# Mutating a minibinder against an ESX-1 secretion-associated protein

The target is an ESX-1 secretion-associated protein from Streptomyces.

Target sequence: MTDGTKVTASSLRSAAAVGTDLKQSVQTGIQELDAVQESVPGHTRGFAFATALSTVHTSWKNRLGDVRDECGAVARALRSSADNYEENEEQTKSSFTPSSTGRPAVASPFG

Starting binder sequence: SLKDIIVENLEILIRLAEDFGISKKDVKKLEEIKEEAEDSDDIKTLIKLPVKAMDLFVYLINNN

Computed backbone of the complex, before any changes:
Amino acid sequence: MTDGTKVTASSLRSAAAVGTDLKQSVQTGIQELDAVQESVPGHTRGFAFATALSTVHTSWKNRLGDVRDECGAVARALRSSADNYEENEEQTKSSFTPSSTGRPAVASPFG
Amino acid sequence: SLKDIIVENLEILIRLAEDFGISKKDVKKLEEIKEEAEDSDDIKTLIKLPVKAMDLFVYLINNN
Repeated sequence: MTDGTKVTASSLRSAAAVGTDLKQSVQTGIQELDAVQESVPGHTRGFAFATALSTVHTSWKNRLGDVRDECGAVARALRSSADNYEENEEQTKSSFTPSSTGRPAVASPFG
Repeated sequence: SLKDIIVENLEILIRLAEDFGISKKDVKKLEEIKEEAEDSDDIKTLIKLPVKAMDLFVYLINNN
């Protein structure tokens, strides 16, 4: 078996799928955090308390959003890398041409 | 880092709970979540801790 090259592309796609699953888990966590925060207004005890709690919520939500977006960007980049590996393998088999390719290996994340 | 932000915000929640009058026994439950964050390198664990902490915090202020 030529596991090195095919396993490499397959391993990249498996890692991309893990990234996509993690992105979804983080998004679910953000939605749960929003729901918990929405339950607070009947329980807040003054402006300073409410402001501090809102700051915590915003800080966590923003950081989790960054993690979610990073997971998506990494998953896309891994899929692009897997595609490039398959293209390079096909070119090597058919033409025996040294790889001097200008392919983008990583998709830009919207951050 | 995600861990640092989780720990920093848990410290804020712990101070809010103490100022609100939550017992030391119940505040310790928030401290245990903070310790879980400090001890974890697993992203799947870390992403669940903000909800866990906030759920507990809201529960504690509702029962004070």

All structures and effects on binding described here are computed predictions, not measurements.

## Design 1

How does the starting binder respond to Arg15→Asp, Pro50→Ala and Asn62→Glu?

Result: The predicted effect is strongly negative, so the starting binder remains the current lead. In the binder's third helix, Ala50 keeps proline's contact with target Trp60 but loses target Leu64, while Glu62 newly meets target Pro41. Position 15 reverses its charge without steadily touching the target in either form. These small contact changes do not explain so large a drop.

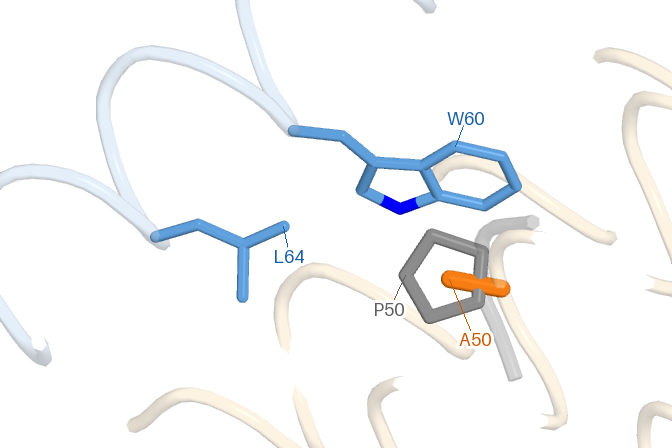
Pro50→Ala near target Trp60 and Leu64, with the old side chain gray, the new one orange and target residues blue. Dashes in these pictures mark polar contacts in a single prediction; the text goes by what most predictions agree on, which may be fewer bonds.

## Design 2

What comes of Ile5→Val, Glu32→Asp and Asn62→Glu?

Result: The design ranks level with the current lead, which stays. In the first helix, the shorter Val5 still rests against target Arg63 but loses a backbone hydrogen bond to target Trp60. Binder position 32 stays away from the interface. Glu62 again touches target Pro41, so it is unlikely to explain the previous drop alone.

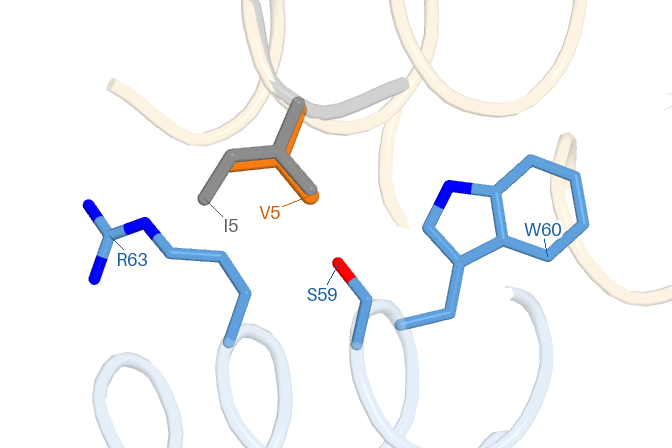
Ile5→Val beside target Ser59, Trp60 and Arg63.

## Design 3

What happens with Ile6→Thr, Pro50→Ala and Ile61→Met?

Result: This set is predicted to boost binding, and all three mutations are carried into a new current lead. Ile6 only grazed target Trp60, whereas Thr6 lies against it and forms a hydrogen bond, plausibly pairing its hydroxyl with the indole NH. Met61 keeps the contact with target Phe49 and adds a backbone hydrogen bond to target Arg45. Ala50, still against target Trp60, has now appeared in both a loss and a gain. No single mutation can take the credit.

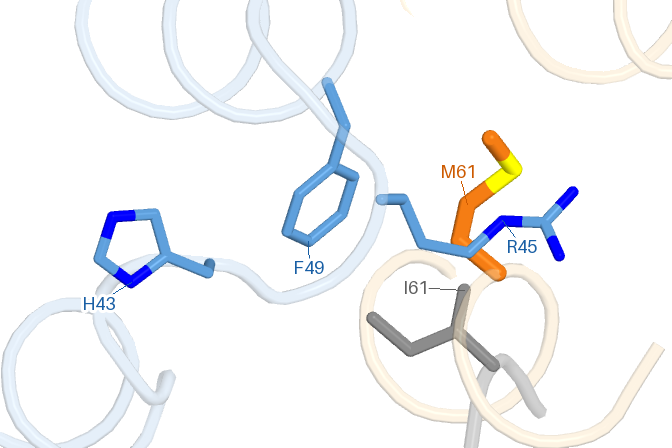
Ile61→Met with target His43, Arg45 and Phe49.

## Design 4

How do Thr6→Ile, Ala50→Glu and Phe57→Asn fare?

Result: They underperform badly in silico and are dropped. Restoring Ile6 removes the hydrogen bond to target Trp60. Glu50 puts a charge against target Leu33 and Trp60, where shedding its water is probably costly. Asn57 retains target Leu53 but gives up the ring-to-ring contact with target Phe49. Any of the three could contribute.

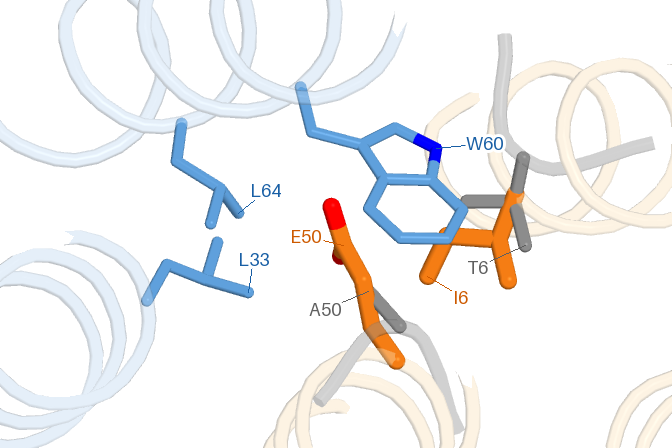
Ala50→Glu and Thr6→Ile around target Leu33, Trp60 and Leu64.

## Design 5

Do Ile12→Val, Phe20→Met and Ala50→Ile change the ranking?

Result: The predicted effect is neutral, leaving the current lead in place. Val12 still touches target Val56, and Met20 trades target Arg45 and Ala48 for Phe49. Ile50 reaches the same target pair as glutamate did, Leu33 and Trp60, but with a nonpolar side chain. That spot apparently has room for more than alanine.

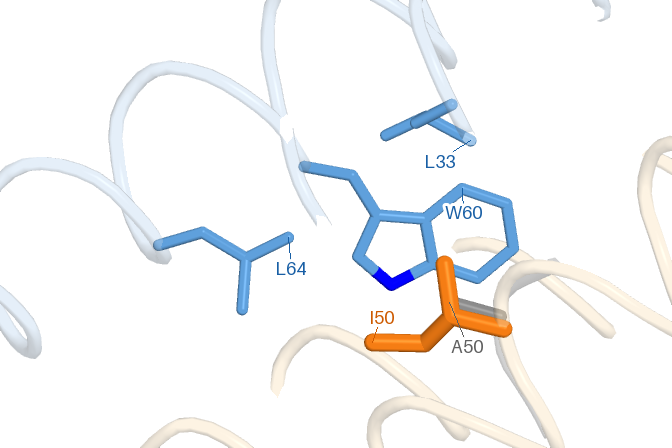
Ala50→Ile next to target Leu33, Trp60 and Leu64.

## Design 6

What is the effect of Ala50→Tyr, Met61→Leu and Asn64→Arg?

Result: The design ranks far lower and is set aside. Tyr50 also meets target Leu33 and Trp60, but its ring may be too bulky for a space that accepts isoleucine. Leu61 touches target Pro41 and Phe49 while losing the backbone hydrogen bond to target Arg45. At the binder's tip, Asn64 only brushed that arginine, and Arg64 finds no steady partner.

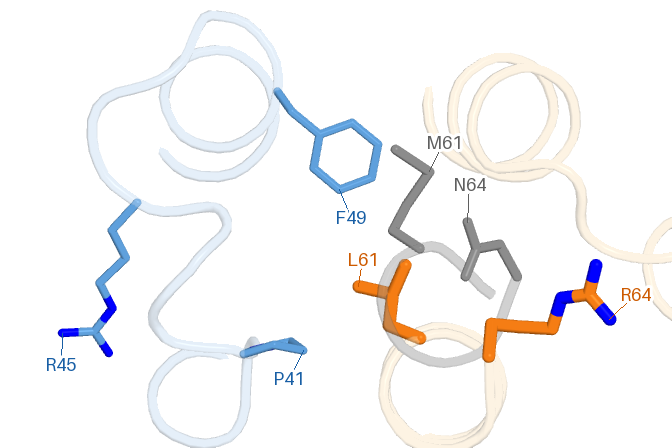
Met61→Leu and Asn64→Arg near target Pro41, Arg45 and Phe49.

## Design 7

Where do Val51→Gln, Ala53→Leu and Met54→Gln leave the binder?

Result: They are predicted to diminish binding sharply, and none is kept. Binder Met54 spans target Leu33, Val36, Leu53, Val56, His57 and Trp60. Gln54 holds only the first two, with a hydrogen bond to the backbone of target Leu33. Gln51 gains a hydrogen bond to target Glu32, and the binder's new Leu53 presses on target Trp60. The added polar bonds probably cannot repay the lost hydrophobic packing.

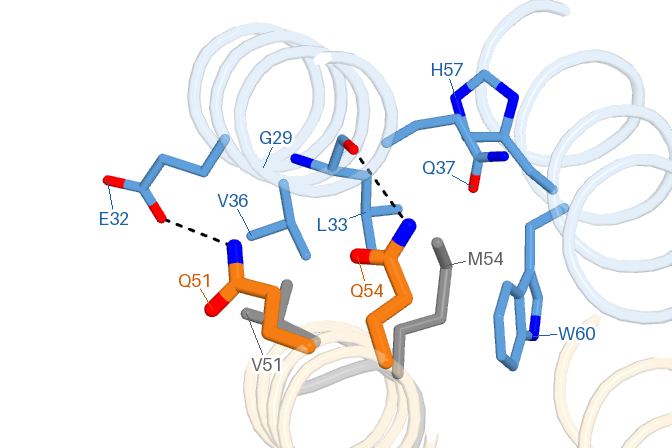
Met54→Gln and Val51→Gln among target Gly29, Glu32, Leu33, Val36, Gln37, His57 and Trp60.

## Design 8

What follows from Ile5→Thr, Val51→Ile and Phe57→Tyr?

Result: Predicted binding is essentially unchanged, and so is the current lead. Thr5 exchanges target Ser59 for Trp60 and adds a hydrogen bond to target Arg63, which it still touches. Ile51 preserves valine's contacts with target Glu32 and Leu33, and Tyr57 preserves those with target Phe49 and Leu53. Both resemble the residues they replace, which may be why they are tolerated.

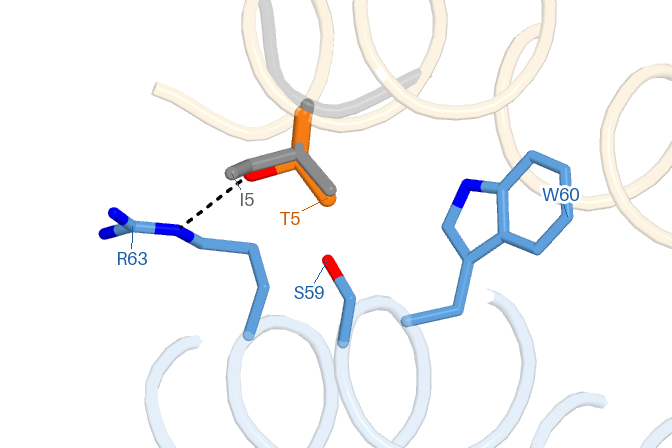
Ile5→Thr alongside target Ser59, Trp60 and Arg63.

## Design 9

How does the binder fare with Ser1→Ala, Leu2→Val and Val51→Met?

Result: It ranks much lower, and the current lead stands. No reliable bound arrangement emerges, so the new contacts cannot be read. Beforehand, Ser1 skimmed target Arg63, Leu2 lay against target Arg63 and Leu64, and Val51 met target Glu32 and Leu33. Shortening Leu2 or lengthening Val51 might disturb the fit, but the cause is unresolved.

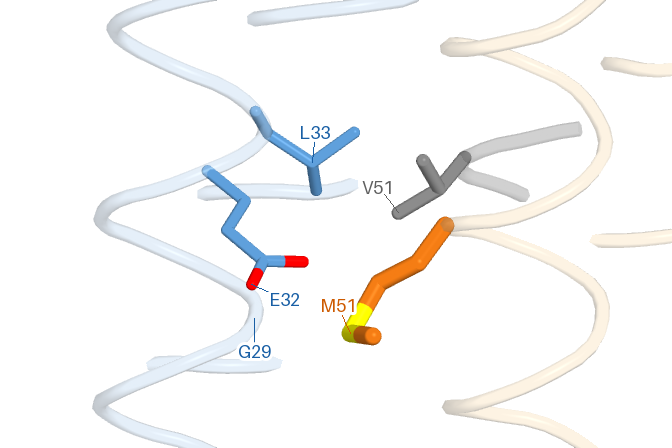
Val51→Met with target Gly29, Glu32 and Leu33.

## Design 10

What do Ile5→Thr, Leu16→Thr and Ile47→Thr do together?

Result: The predicted effect is positive, and the design becomes the current lead, keeping all three threonines. Thr5 sits against target Trp60 and Arg63, and Thr16 shifts from target Ala48 to Ala52. Thr47 retains target Leu64 but releases Val26 and Gly29. Elsewhere, binder Ile12, Leu13 and Val51 gain target Ala52, Trp60 and Gly29, respectively. Smaller side chains may let the helices settle more snugly, though no mutation is tested alone.

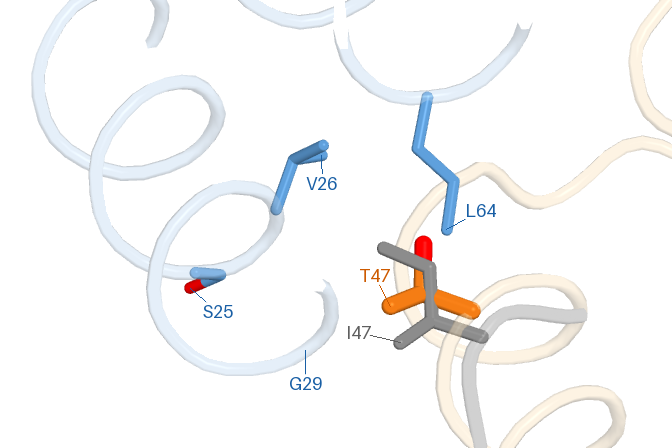
Ile47→Thr near target Ser25, Val26, Gly29 and Leu64.

## Design 11

What is predicted for Phe20→Tyr, Met54→Trp and Val58→Ile?

Result: The design performs much like the current lead and is not adopted. Trp54 covers the same six target residues as methionine and adds a hydrogen bond to target Gln37, suggesting that this patch accepts different large hydrophobic side chains. Tyr20 engages target Arg45 and Phe49, where phenylalanine made only a glancing contact with the arginine. Ile58 keeps target Val36 and Val40 and swaps Leu53 for Ser39. The extra contacts bring no net gain.

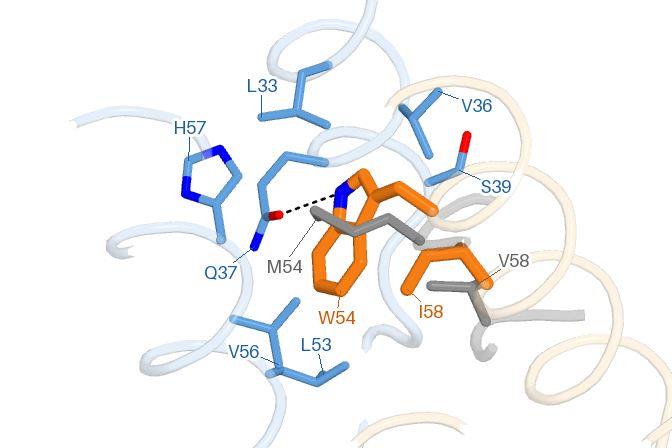
Met54→Trp and Val58→Ile amid target Leu33, Val36, Gln37, Ser39, Leu53, Val56 and His57.

## Design 12

How do Leu2→Tyr, Phe57→Met and Asn62→Tyr compare with the current lead?

Result: They underperform in silico and are discarded. Tyr2 adds target Val67 to leucine's partners, Arg63 and Leu64. Met57 still touches target Phe49 and Leu53, but without an aromatic ring. Tyr62 replaces a hydrogen bond to target Arg45 with one to the backbone of target Ser39. Binder Thr5, Ile12 and Thr47 each lose a contact, so the larger residues may unsettle packing elsewhere.

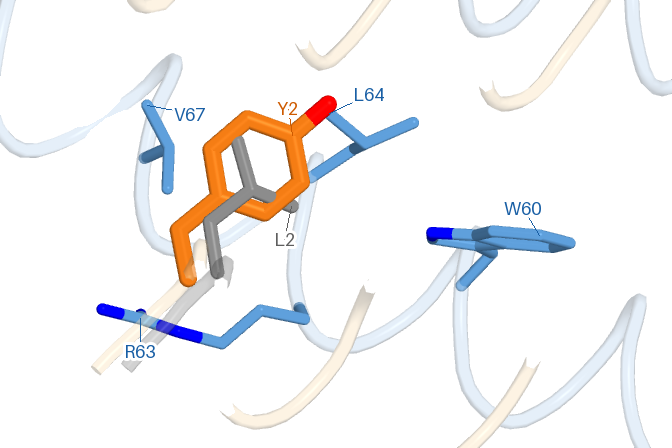
Leu2→Tyr beside target Trp60, Arg63, Leu64 and Val67.

## Design 13

What happens with Thr6→Ser, Ile12→Gln and Phe20→Ser?

Result: The ranking hardly moves, and the current lead is retained. Ser6 preserves the hydrogen bond and packing with target Trp60, suggesting that the hydroxyl matters more than threonine's methyl group. Gln12 stays by target Val56 and exchanges Ala52 for Thr55. Ser20 has no lasting contact, so the ring it replaces seems dispensable.

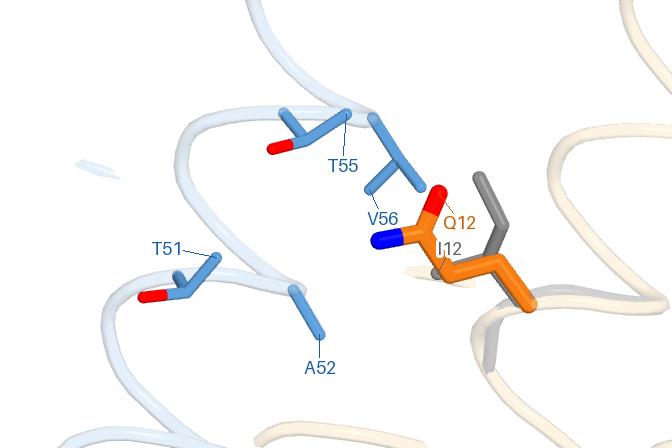
Ile12→Gln with target Thr51, Ala52, Thr55 and Val56.

## Design 14

What comes of Ile12→Val, Ala50→Lys and Met54→Ser?

Result: A large loss of binding is predicted, and the mutations are dropped. The binder shifts position, and none of the three new residues keeps a steady contact. Val12 was tolerated in design 5, which points toward the other two. Serine is probably too small and polar to cover methionine's broad patch, while lysine introduces a charge where alanine met target Trp60.

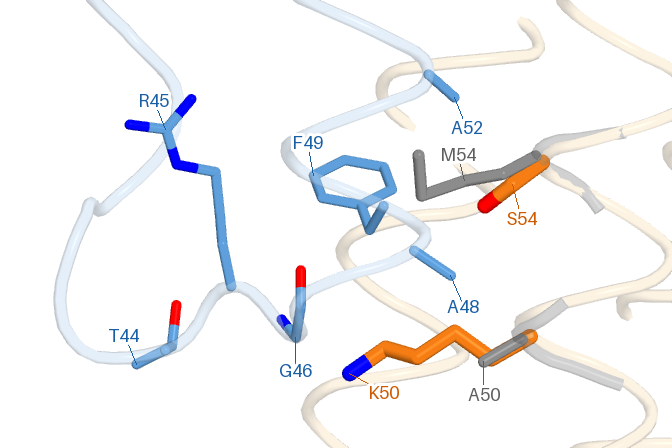
Met54→Ser and Ala50→Lys, with the old binder laid onto the new pose, near target Thr44, Arg45, Gly46, Ala48, Phe49 and Ala52.

## Design 15

How does the binder respond to Ile12→Gln, Val51→Leu and Ala53→Tyr?

Result: It ranks far below the current lead, which stays. Gln12 only skims the target, but was tolerated in design 13. Leu51 keeps target Glu32 and Leu33 and loses Gly29. Tyr53 leans on target Trp60, which alanine scarcely reached, while binder Leu13 loses that tryptophan. Crowding is plausible, although here, as in design 7, positions 51 and 53 change together and cannot be judged separately.

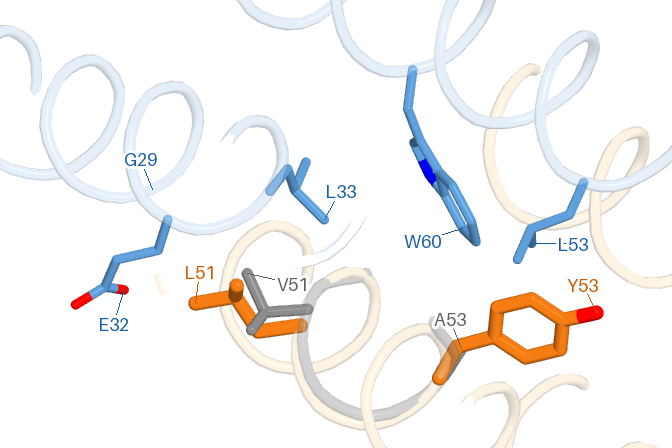
Val51→Leu and Ala53→Tyr near target Gly29, Glu32, Leu33, Leu53 and Trp60.

## Design 16

Do Thr16→Trp, Thr47→Val and Met61→Gln alter the outcome?

Result: The predicted effect is neutral, and none is carried forward. Trp16 contacts target Ala48 in place of Ala52, so smallness is apparently not required there. Val47, similar in shape to threonine, moves from target Leu64 to Val26. Gln61 touches target Arg45 and Phe49 without the backbone hydrogen bond, suggesting that this bond is not essential.

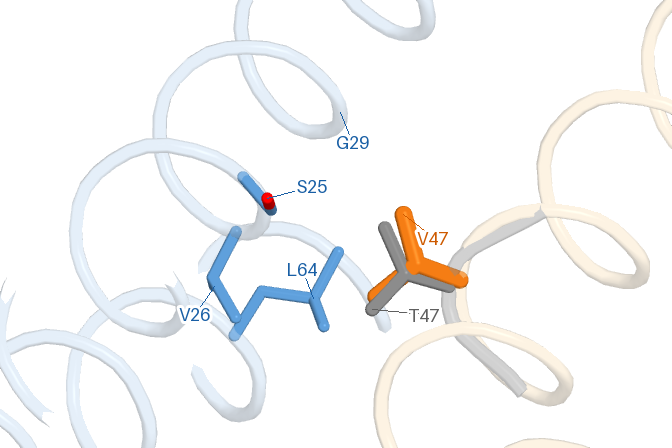
Thr47→Val among target Ser25, Val26, Gly29 and Leu64.

## Design 17

What is the effect of Thr47→Asp, Ala50→Lys and Asp55→Val?

Result: The design underperforms severely in silico and is not kept. Asp47 places a charge against target Leu64, and Lys50 places another against target Trp60 and Leu64. These hydrophobic partners offer no countercharge, a likely penalty. Binder Thr6 also loses its hydrogen bond and packing with target Trp60. Position 55 only brushes target Val36 either way.

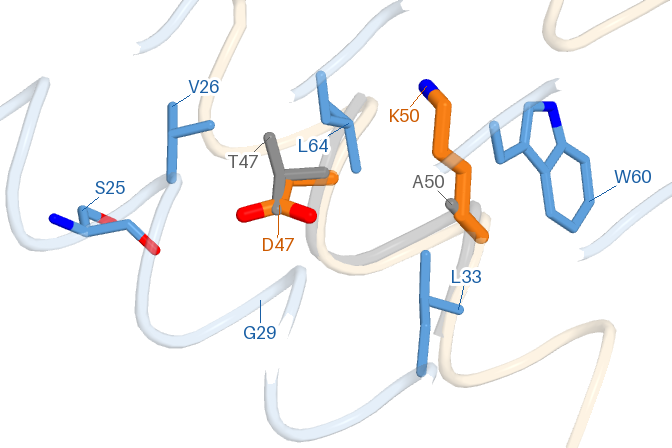
Thr47→Asp and Ala50→Lys around target Ser25, Val26, Gly29, Leu33, Trp60 and Leu64.

## Design 18

How do Lys44→Arg, Phe57→Tyr and Val58→Trp fare?

Result: They are predicted to diminish binding, and the current lead stands. Arg44 keeps target Leu22 but loses Ser25 and lysine's salt bridge with target Asp21. Tyr57, tolerated in design 8, adds a hydrogen bond to the backbone of target Phe49. Trp58 forms hydrogen bonds with target Ser39 but no longer reaches target Leu53. The lost salt bridge or the added bulk may outweigh the new bonds.

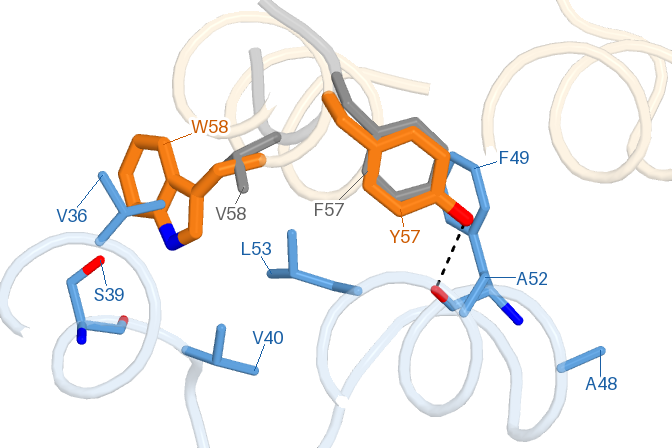
Val58→Trp and Phe57→Tyr with target Val36, Ser39, Val40, Ala48, Phe49, Ala52 and Leu53.

## What the predictions favor

The best overall is design 10, which ranks above the starting binder and has a confidently predicted interface. It carries Ile5→Thr, Ile6→Thr, Leu16→Thr, Ile47→Thr, Pro50→Ala and Ile61→Met.

Final binder sequence: SLKDTTVENLEILIRTAEDFGISKKDVKKLEEIKEEAEDSDDIKTLTKLAVKAMDLFVYLMNNN

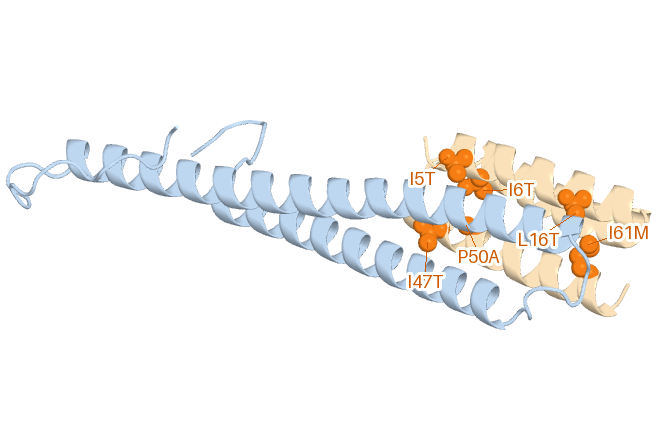
The final complex, with the target pale blue, the binder pale orange and side chains that differ from the start as orange spheres.

Because the mutations come in groups, preferences at single positions are inferences. The predictions favor a large hydrophobic residue, Met or Trp, at binder position 54, covering the patch between target Leu33 and Trp60. Around that tryptophan, they favor Thr or Ser at binder position 6, Ala or Ile at 50, and Ala at 53. Position 51 suits Val or Ile, 57 an aromatic ring beside target Phe49, and 58 Val or Ile against target Val36 and Val40.

Toward the edges, the best design keeps binder Leu2 against target Arg63 and Leu64, and binder Lys44 paired with target Asp21. Thr or Val fits position 47, and Met or Gln fits 61. Positions 5, 12, 16 and 20 are more forgiving. Binder Asn9 and Leu13 also contact target Val56 and Trp60, but are never varied.

The predictions argue against charges at binder positions 47 and 50, Gln or Ser at 54, and bulky rings at 50, 53 and 58. They also discourage trading hydrophobic coverage for extra hydrogen bonds.